Design review of a nanobody against bacterial thiamine-phosphate synthase

Target, thiamine-phosphate synthase: MNQATKIDMQGLYLVLTDPVTGYARCAEAAVACGVTWLQVRMKRARRDEIVAVGRTLRTITRGTVTRLVINDDVGIAREVDADGVHLGQGDMPLDEARRLWPAAGKVFGLSTHSRAQAARAVGCAPDYIGVGPVFATPTKAIPDPVLGLEEAGAIIRASHVPTVAIGGIGPENLADVRRHGATAFAVVRAVNQAADPEAAIRSLQAVWQAAGVIQPPPSTSSPS

Starting nanobody, numbered sequentially along the chain: QVQLVESGGGLVQAGGSLRLSCAASGSTSNIDFMGWYRQAPGKQREVVATSVIGFPPSYADSVKGRFTISRDNDKNTVDLQMNNLKPEDTADYYCRALKPEGFYDESSYWGQGTQVTVSS

In silico complex, binder last:
């Protein structure tokens, strides 16, 4: 199946990886704040742990606007009845993942890290693509290349597939991400490392909303 | 490797105050998260307050307005000022530090804990 379903990819896409308040508390905060996209990303966990978290989050998100996405593993996404799966460049090819999970209405996302990858992704008909990393990350054993804000913006503005900007995004740089054409943005640390995830989410949403409004003169306030 | 040493715990009357301190040593460059957790008897460990470079401090609802986290990056210390203490604040308090390893991954380090007992 090579058909892409048009989806509404706007606003905050929350990625959970070892959040300090736990997955359930962050999912409840996401639901309370009307976050539409929630990904579980547990790269180092055993399969049974990921399934258990996924089932808990499915219970929390069912019947709400918040869609549940599982990272990397279409089998787990199917087992917990998630709304979608997100795949990286080294994961199962997207067409194979669709064959393993042929149910209607499921969402398949794909990470892209360059113009070349973004261009090739069109041929796979993903439901959305991640575009990043937009900003530099902290120290790492193998340096990741950074797209940068200009290049990420160019990819986003040219994309015929819904996009989500990702990588190093937080309150200080989010307004610039929106001004470069992003309609959706993903965060990890900004919420995962907060003792009050609801307040963290609402702060990001406020910055995002303010960046989308033309402020009349003589405003000296910046979005925050 | 990072080593964390907590101090400042003890016995205090309800309504009183304590200041906890956590000192980091070893390979402390690039620590961007430092936080305080607590574990009451028979309960799960929970986050109390967090300090992340570039973000405002964040607090659990149960301690907002009573606890203040502060951080000295030059000394690699993080403190927790605990005011208006209640018996339900009785717990072992742990310091945690995270070092980034990428966009998603962290190395995690824990102290050995310091006990706080709040009598009524």
């Amino acid at each position: 199946m090579n058909q892409a379903t048009k989806i509404d990819m706007q606003g905050l896409y929350l990625v959970l990886t070892d959040p300090v308040t736990g997955y359930a508390r962050c999912a409840e905060a996401a639901v309370a704040c009307g976050v539409t996209w929630l990904q579980v990303r547990m790269k180092r966990a055993r399969r049974d742990e990921i399934v258990a978290v996924g089932r808990t989050l499915r219970t929390i998100t069912r019947g709400t606007v918040t869609r549940l996405v599982i990272n990397d593993d279409v089998g787990i996404a199917r087992e917990v009845d998630a709304d979608g799966v997100h795949l990286g460049q080294g994961d199962m090819p997207l067409d194979e993942a669709r064959r393993l999970w042929p149910a209607a209405g499921k969402v398949f996302g794909l990470s892209t890290h360059s113009r070349a990858q973004a261009a090739r992704a069109v041929g796979c008909a993903p439901d959305y693509i991640g575009v990043g990393p937009v900003f530099a990350t902290p120290t790492k054993a193998i340096p990741d290349p950074v797209l940068g804000l200009e290049e990420a913006g160019a990819i986003i503005r040219a994309s015929h597939v819904p996009t989500v900007a990702i990588g190093g995004i937080g309150p200080e740089n989010l307004a610039d991400v929106r001004r470069h054409g992003a309609t959706a943005f993903a965060v990890v640390r900004a919420v995962n490392q907060a003792a009050d995830p609801e307040a963290a989410i609402r702060s990001l949403q406020a910055v995002w909303q303010a960046a989308g409004v033309i402020q009349p003169p003589p405003s000296t306030s910046s979005p925050s | 490797q990072v080593q964390l040493v907590e101090s400042g715990g003890g016995l205090v009357q309800a309504g009183g105050s304590l200041r906890l301190s956590c000192a980091a040593s070893g390979s402390t460059s690039n620590i961007d998260f430092m936080g305080w957790y607590r574990q009451a008897p028979g309960k799960q460990r929970e986050v109390v307050a967090t300090s992340v470079i570039g973000f405002p401090p964040s607090y659990a609802d149960s301690v907002k307005g009573r606890f203040t986290i502060s951080r000295d990056n030059d000394k690699n210390t993080v403190d927790l000022q605990m005011n208006n203490l209640k018996p339900e604040d009785t717990a072992d308090y742990y310091c945690r530090a995270l070092k980034p390893e990428g966009f998603y991954d962290e190395s995690s380090y824990w102290g050995q804990g310091t006990q706080v007992t709040v009598s009524s």

All structures and binding effects described here came from computation, not experiment.

1. Ser58Lys + Glu101Ile had a strongly negative predicted effect, so the starting design remained the reference. Ser58, in CDR2, had rested against target Ala194 and Ala195 and hydrogen-bonded to the backbone of Ala195 and Asp196, while Glu101, in CDR3, had only grazed target Thr139. The candidate could not be placed reliably on the target, and neither mutation could be blamed alone.

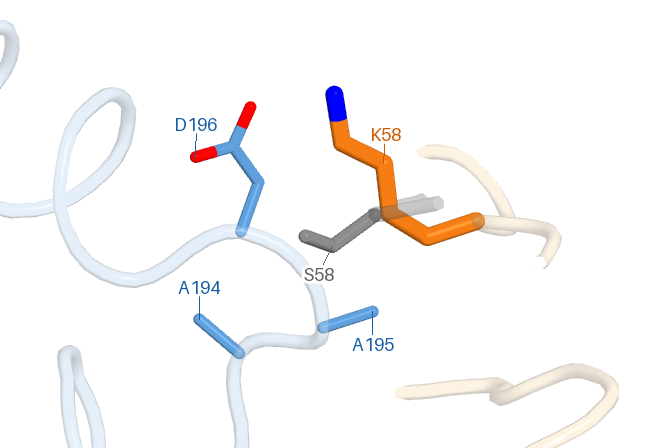
Ser58Lys beside target Ala194, Ala195 and Asp196, with the old side chain in gray, the new one in orange and target residues in blue. In every panel, a dashed line is a polar contact in that particular model; some don't hold up in repeat predictions, and the text doesn't count them.

2. Phe103Met + Glu106Tyr made the nanobody far more likely to bind, by the model. In CDR3, Met103 kept the phenylalanine's contacts with target loop residues Pro133, Thr137 and Gly167 and added Ala136, perhaps because a flexible hydrophobic chain fitted these loops better than a rigid ring. Tyr106 gave up the glutamate's hydrogen bond to target Gln193 and only brushed that residue and Arg189. The backbone of binder Ile53 also gained a hydrogen bond to target Arg189. The two mutations were carried forward in the new reference, their separate contributions unknown.

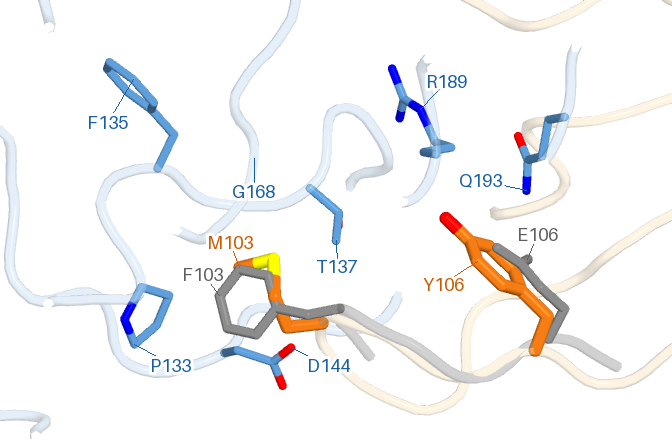
Phe103Met + Glu106Tyr among target residues including Pro133, Thr137, Arg189 and Gln193.

3. With Thr50Lys + Asp105Gln, the modelled interface deteriorated sharply, and the reference stood. Thr50, in CDR2, had hydrogen-bonded to the backbone of target Gln193 and lain against Ala195. Asp105, in CDR3, had formed a salt bridge with target Arg41. Lysine may have been too long for the first site, and neutral glutamine could not supply the charge at the second, but no dependable pose emerged to support either explanation.

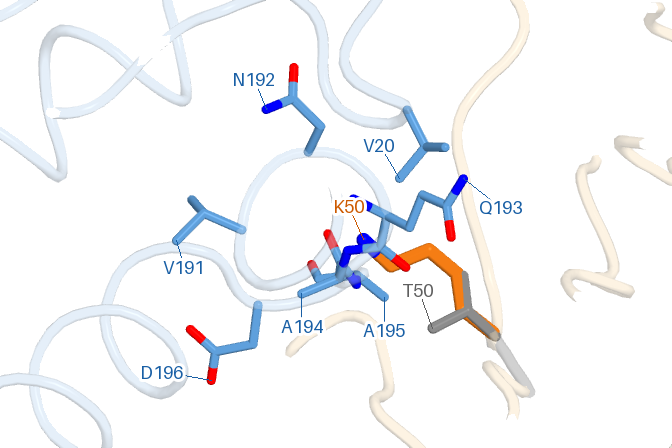
Thr50Lys laid onto the earlier design's pose, near target Val20 and Val191 through Asp196.

4. Val52His was much less likely to bind, by the model, and was dropped. This CDR2 valine had packed against target Gln193. Histidine kept that contact, added a hydrogen bond to it and reached target Arg189. However, the nanobody shifted: binder Ile53 and Phe55 lost their respective hydrogen bond and packing with target Arg189, and binder Pro100 came off target Thr139. The larger side chain apparently gained its own contacts at the expense of the wider fit.

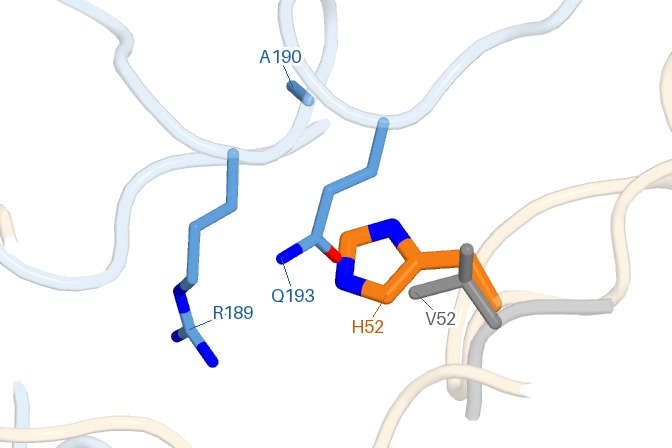
Val52His with target Arg189, Ala190 and Gln193.

5. The predicted effect of Met103Ile + Tyr104Lys was large and negative, and neither mutation was kept. Met103 had nestled among the target loops, and its CDR3 neighbor Tyr104 against target Arg41, Ile166 and Gly167. The model found no convincing arrangement for the candidate. Branching near the backbone at 103 and a positive charge near target Arg41 were both plausible causes.

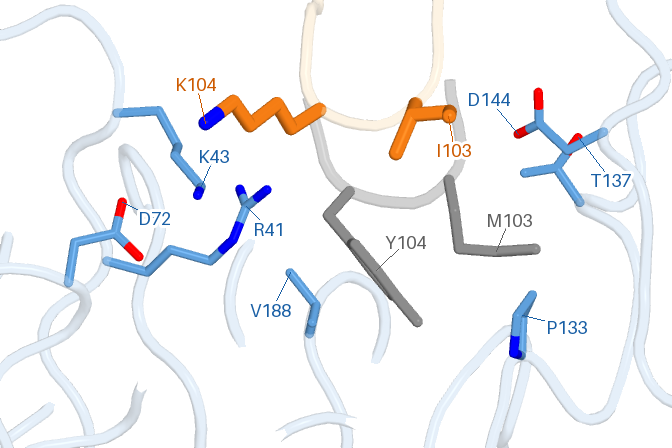
Met103Ile + Tyr104Lys laid onto the earlier design's pose, with target residues including Arg41, Pro133, Thr137 and Val188.

6. Pro100Ile left the nanobody about as likely to bind, by the model, and the reference was unchanged. The CDR3 proline had contacted target Thr139, whereas isoleucine leaned on Pro138 and Ile142 in the same target loop. One hydrophobic contact patch seemed to replace another with no net benefit.

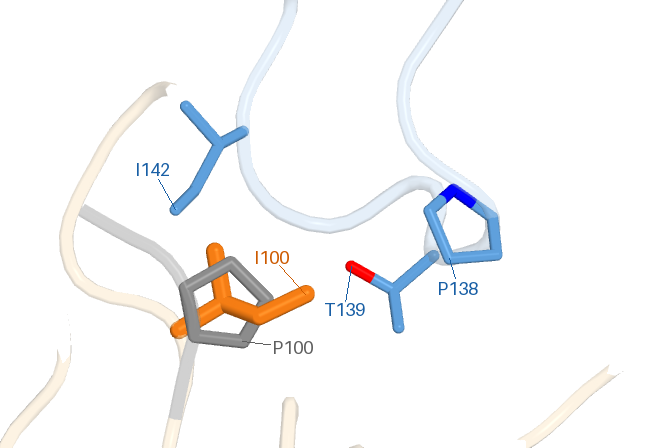
Pro100Ile beside target Pro138, Thr139 and Ile142.

7. Ser58Ile + Tyr59Ile caused the modelled interface to deteriorate severely and was discarded. In CDR2, isoleucine lacked the hydroxyl that suited Ser58 to the backbone of target Ala195 and Asp196, residues that Tyr59 had merely skimmed. No reliable pose was obtained. A branched side chain may have crowded position 58, or the tyrosine may have supported the nanobody's own structure.

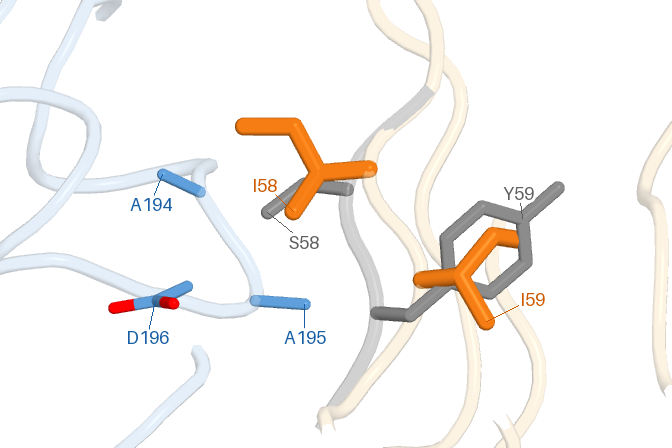
Ser58Ile + Tyr59Ile with target Ala194, Ala195 and Asp196.

8. For Tyr59His + Asp105Tyr, the predicted effect was strongly negative, so the reference held. His59 stayed as marginal to the interface as the tyrosine had been. Tyr105 lay against target Arg44 in place of the aspartate's salt bridge to Arg41. Packing was also lost between binder Val47 and target Val20, and between binder Leu98 and target Gln193, although binder Pro100 gained contact with target Pro138. The missing charge pair was a likely contributor, but it was not tested alone.

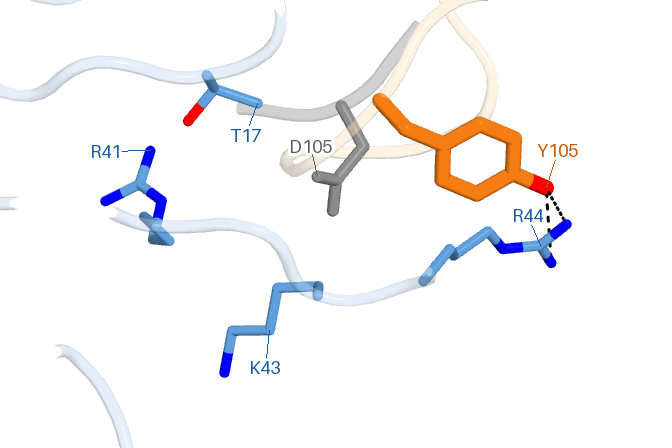
Asp105Tyr among target Thr17, Arg41, Lys43 and Arg44.

9. Ser58Met had a roughly neutral predicted effect and was not adopted. Methionine gave up the serine's hydrogen bonds to the target backbone and instead stretched across target Ala194, Asp196, Ala199 and Ala200. Binder Thr50 lost its hydrogen bond to target Gln193, and binder Pro100 its contact with target Thr139. The new packing presumably compensated, suggesting that loss of the serine's hydrogen bonds did not by itself explain candidates 1 and 7.

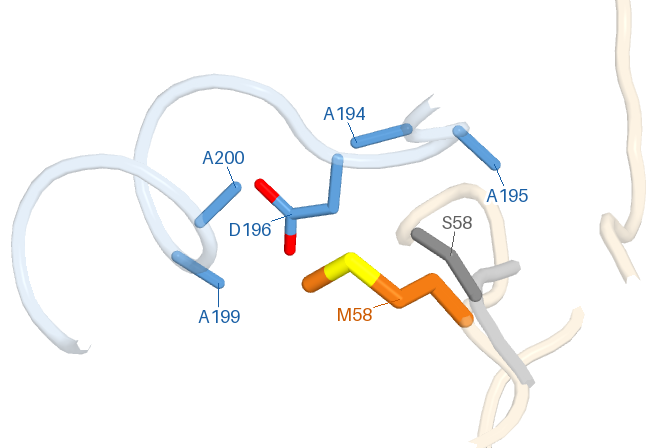
Ser58Met with target Ala194, Ala195, Asp196, Ala199 and Ala200.

10. The modelled interface improved with Asn30Gly + Pro100Ala, which became the reference. In CDR1, Asn30 had only glancing contact with target Thr139 and Ala141, and glycine still grazed Thr139. Ala100 lost the proline's packing against target Thr139 and found no consistent partner. The contacts did not explain the gain, though either mutation might have let its loop settle more comfortably.

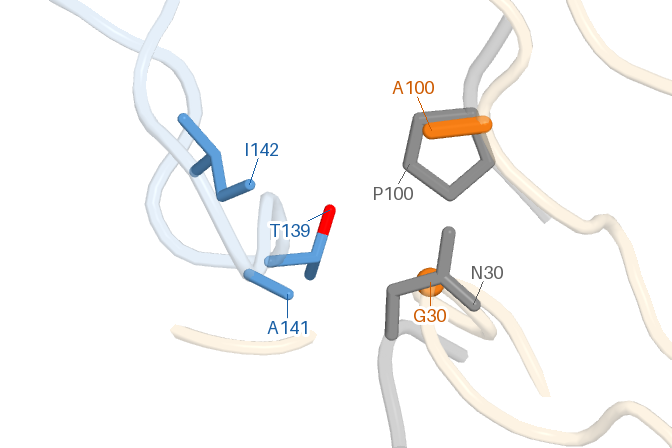
Asn30Gly + Pro100Ala near target Thr139, Ala141 and Ile142.

11. Tyr104Leu made binding less likely, by the model, and the tyrosine was retained. Its ring had packed against target Arg41, Ile166, Gly167 and Val188. Leucine kept Arg41 and Val188, and hydrogen-bonded to the arginine through its own backbone, but no longer reached Ile166 or Gly167. The broader aromatic side chain appeared to fill this site better.

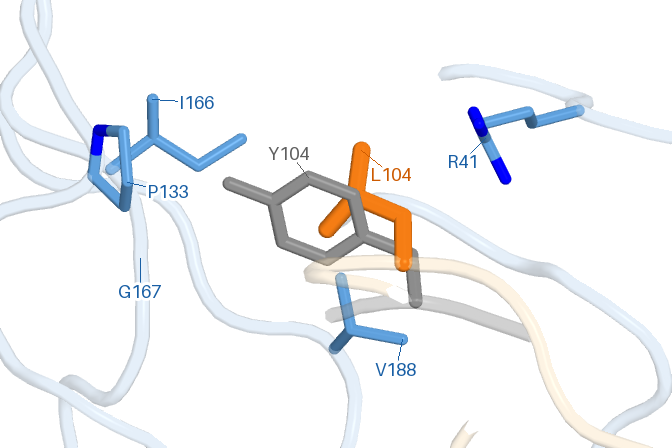
Tyr104Leu amid target Arg41, Pro133, Ile166, Gly167 and Val188.

12. Gly30Asn + Met103Phe, restoring two starting residues, had a negative predicted effect and was set aside. Asn30 settled against target Ala141, and Phe103 touched the same target residues as methionine. The losses lay elsewhere: binder Phe55 with target Gly170, binder Tyr104 with target Gly167, and the salt bridge from binder Asp105 to target Arg41. The ring may have displaced its CDR3 neighbors, although that bridge had coexisted with Phe103 in the starting design, and position 30 could also have contributed.

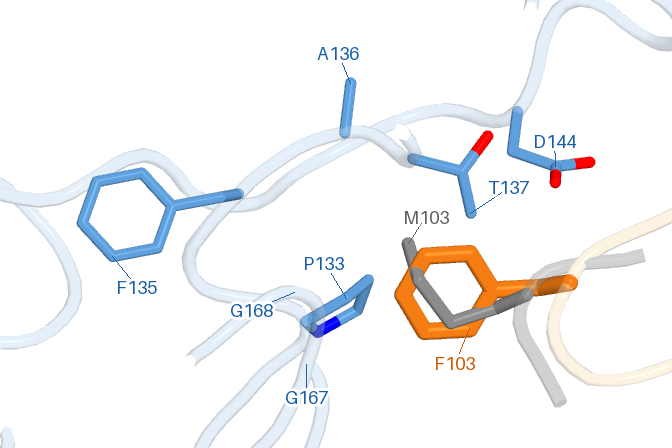
Met103Phe with target residues including Pro133, Ala136, Thr137 and Gly167.

13. The predicted effect of Phe55Leu was positive, and this candidate became the reference. The CDR2 leucine preserved packing against target Pro171, Arg189 and Ala190 while dropping Gly170, and binder Tyr106 ceased to pack against target Arg189. With no contact gained, the benefit may have come from a smaller hydrophobic side chain fitting more easily between the target's loop and helix.

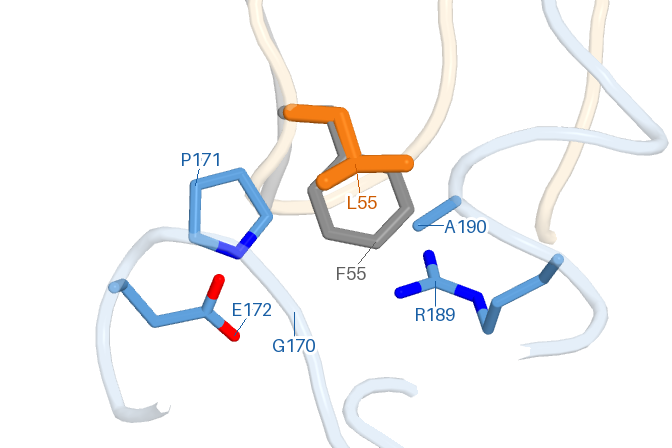
Phe55Leu beside target Gly170, Pro171, Glu172, Arg189 and Ala190.

14. With Ile31Val, the modelled interface was essentially unchanged, and the reference kept its isoleucine. Both side chains at this CDR1 position only brushed target Thr139, so removing a methyl group probably had little to disturb.

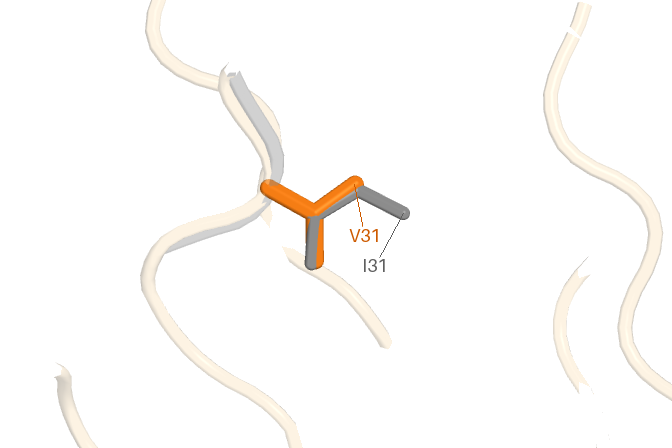
Ile31Val, with no target residue close enough to be drawn.

The best design overall was candidate 13, carrying Asn30Gly + Phe55Leu + Pro100Ala + Phe103Met + Glu106Tyr. By the model, it was far more likely to bind than the starting nanobody, and its interface was predicted with confidence.

Final nanobody: QVQLVESGGGLVQAGGSLRLSCAASGSTSGIDFMGWYRQAPGKQREVVATSVIGLPPSYADSVKGRFTISRDNDKNTVDLQMNNLKPEDTADYYCRALKAEGMYDYSSYWGQGTQVTVSS

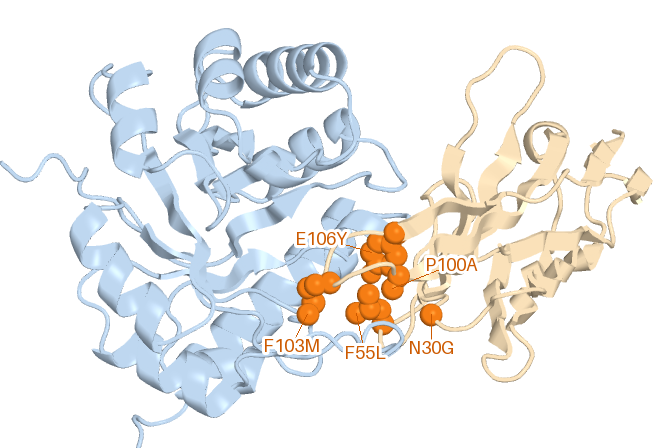
The whole final complex, with the target in pale blue, the binder in pale orange and side chains that differ from the start as orange spheres.

In CDR3, the predictions favored a flexible hydrophobic residue at 103 against the target loops, an aromatic ring at 104 reaching target Ile166 and Gly167, and an acid at 105 facing target Arg41. Of these, only position 104 was tested alone. In CDR2, they favored compact side chains along target Arg189 to Asp196: Thr50 and Ser58 for hydrogen bonds to the backbone, and Val52 and Leu55 for packing, with methionine tolerated at 58. Small residues at 30 and 100 were favored as a pair.

Several unvaried positions also carried the modelled interface. Binder Asp32, Lys64 and Arg96 formed salt bridges with target Arg189, Asp196 and Asp18, respectively, binder Phe33 and Val47 covered target Val20, and the backbone of binder Ile53 bonded to target Arg189. The predictions argued against histidine at 52 and leucine at 104. On the weaker evidence of paired mutations, they also disfavored lysine at 50, 58 or 104, isoleucine at 58 or 103, and replacement of Tyr59 or Asp105.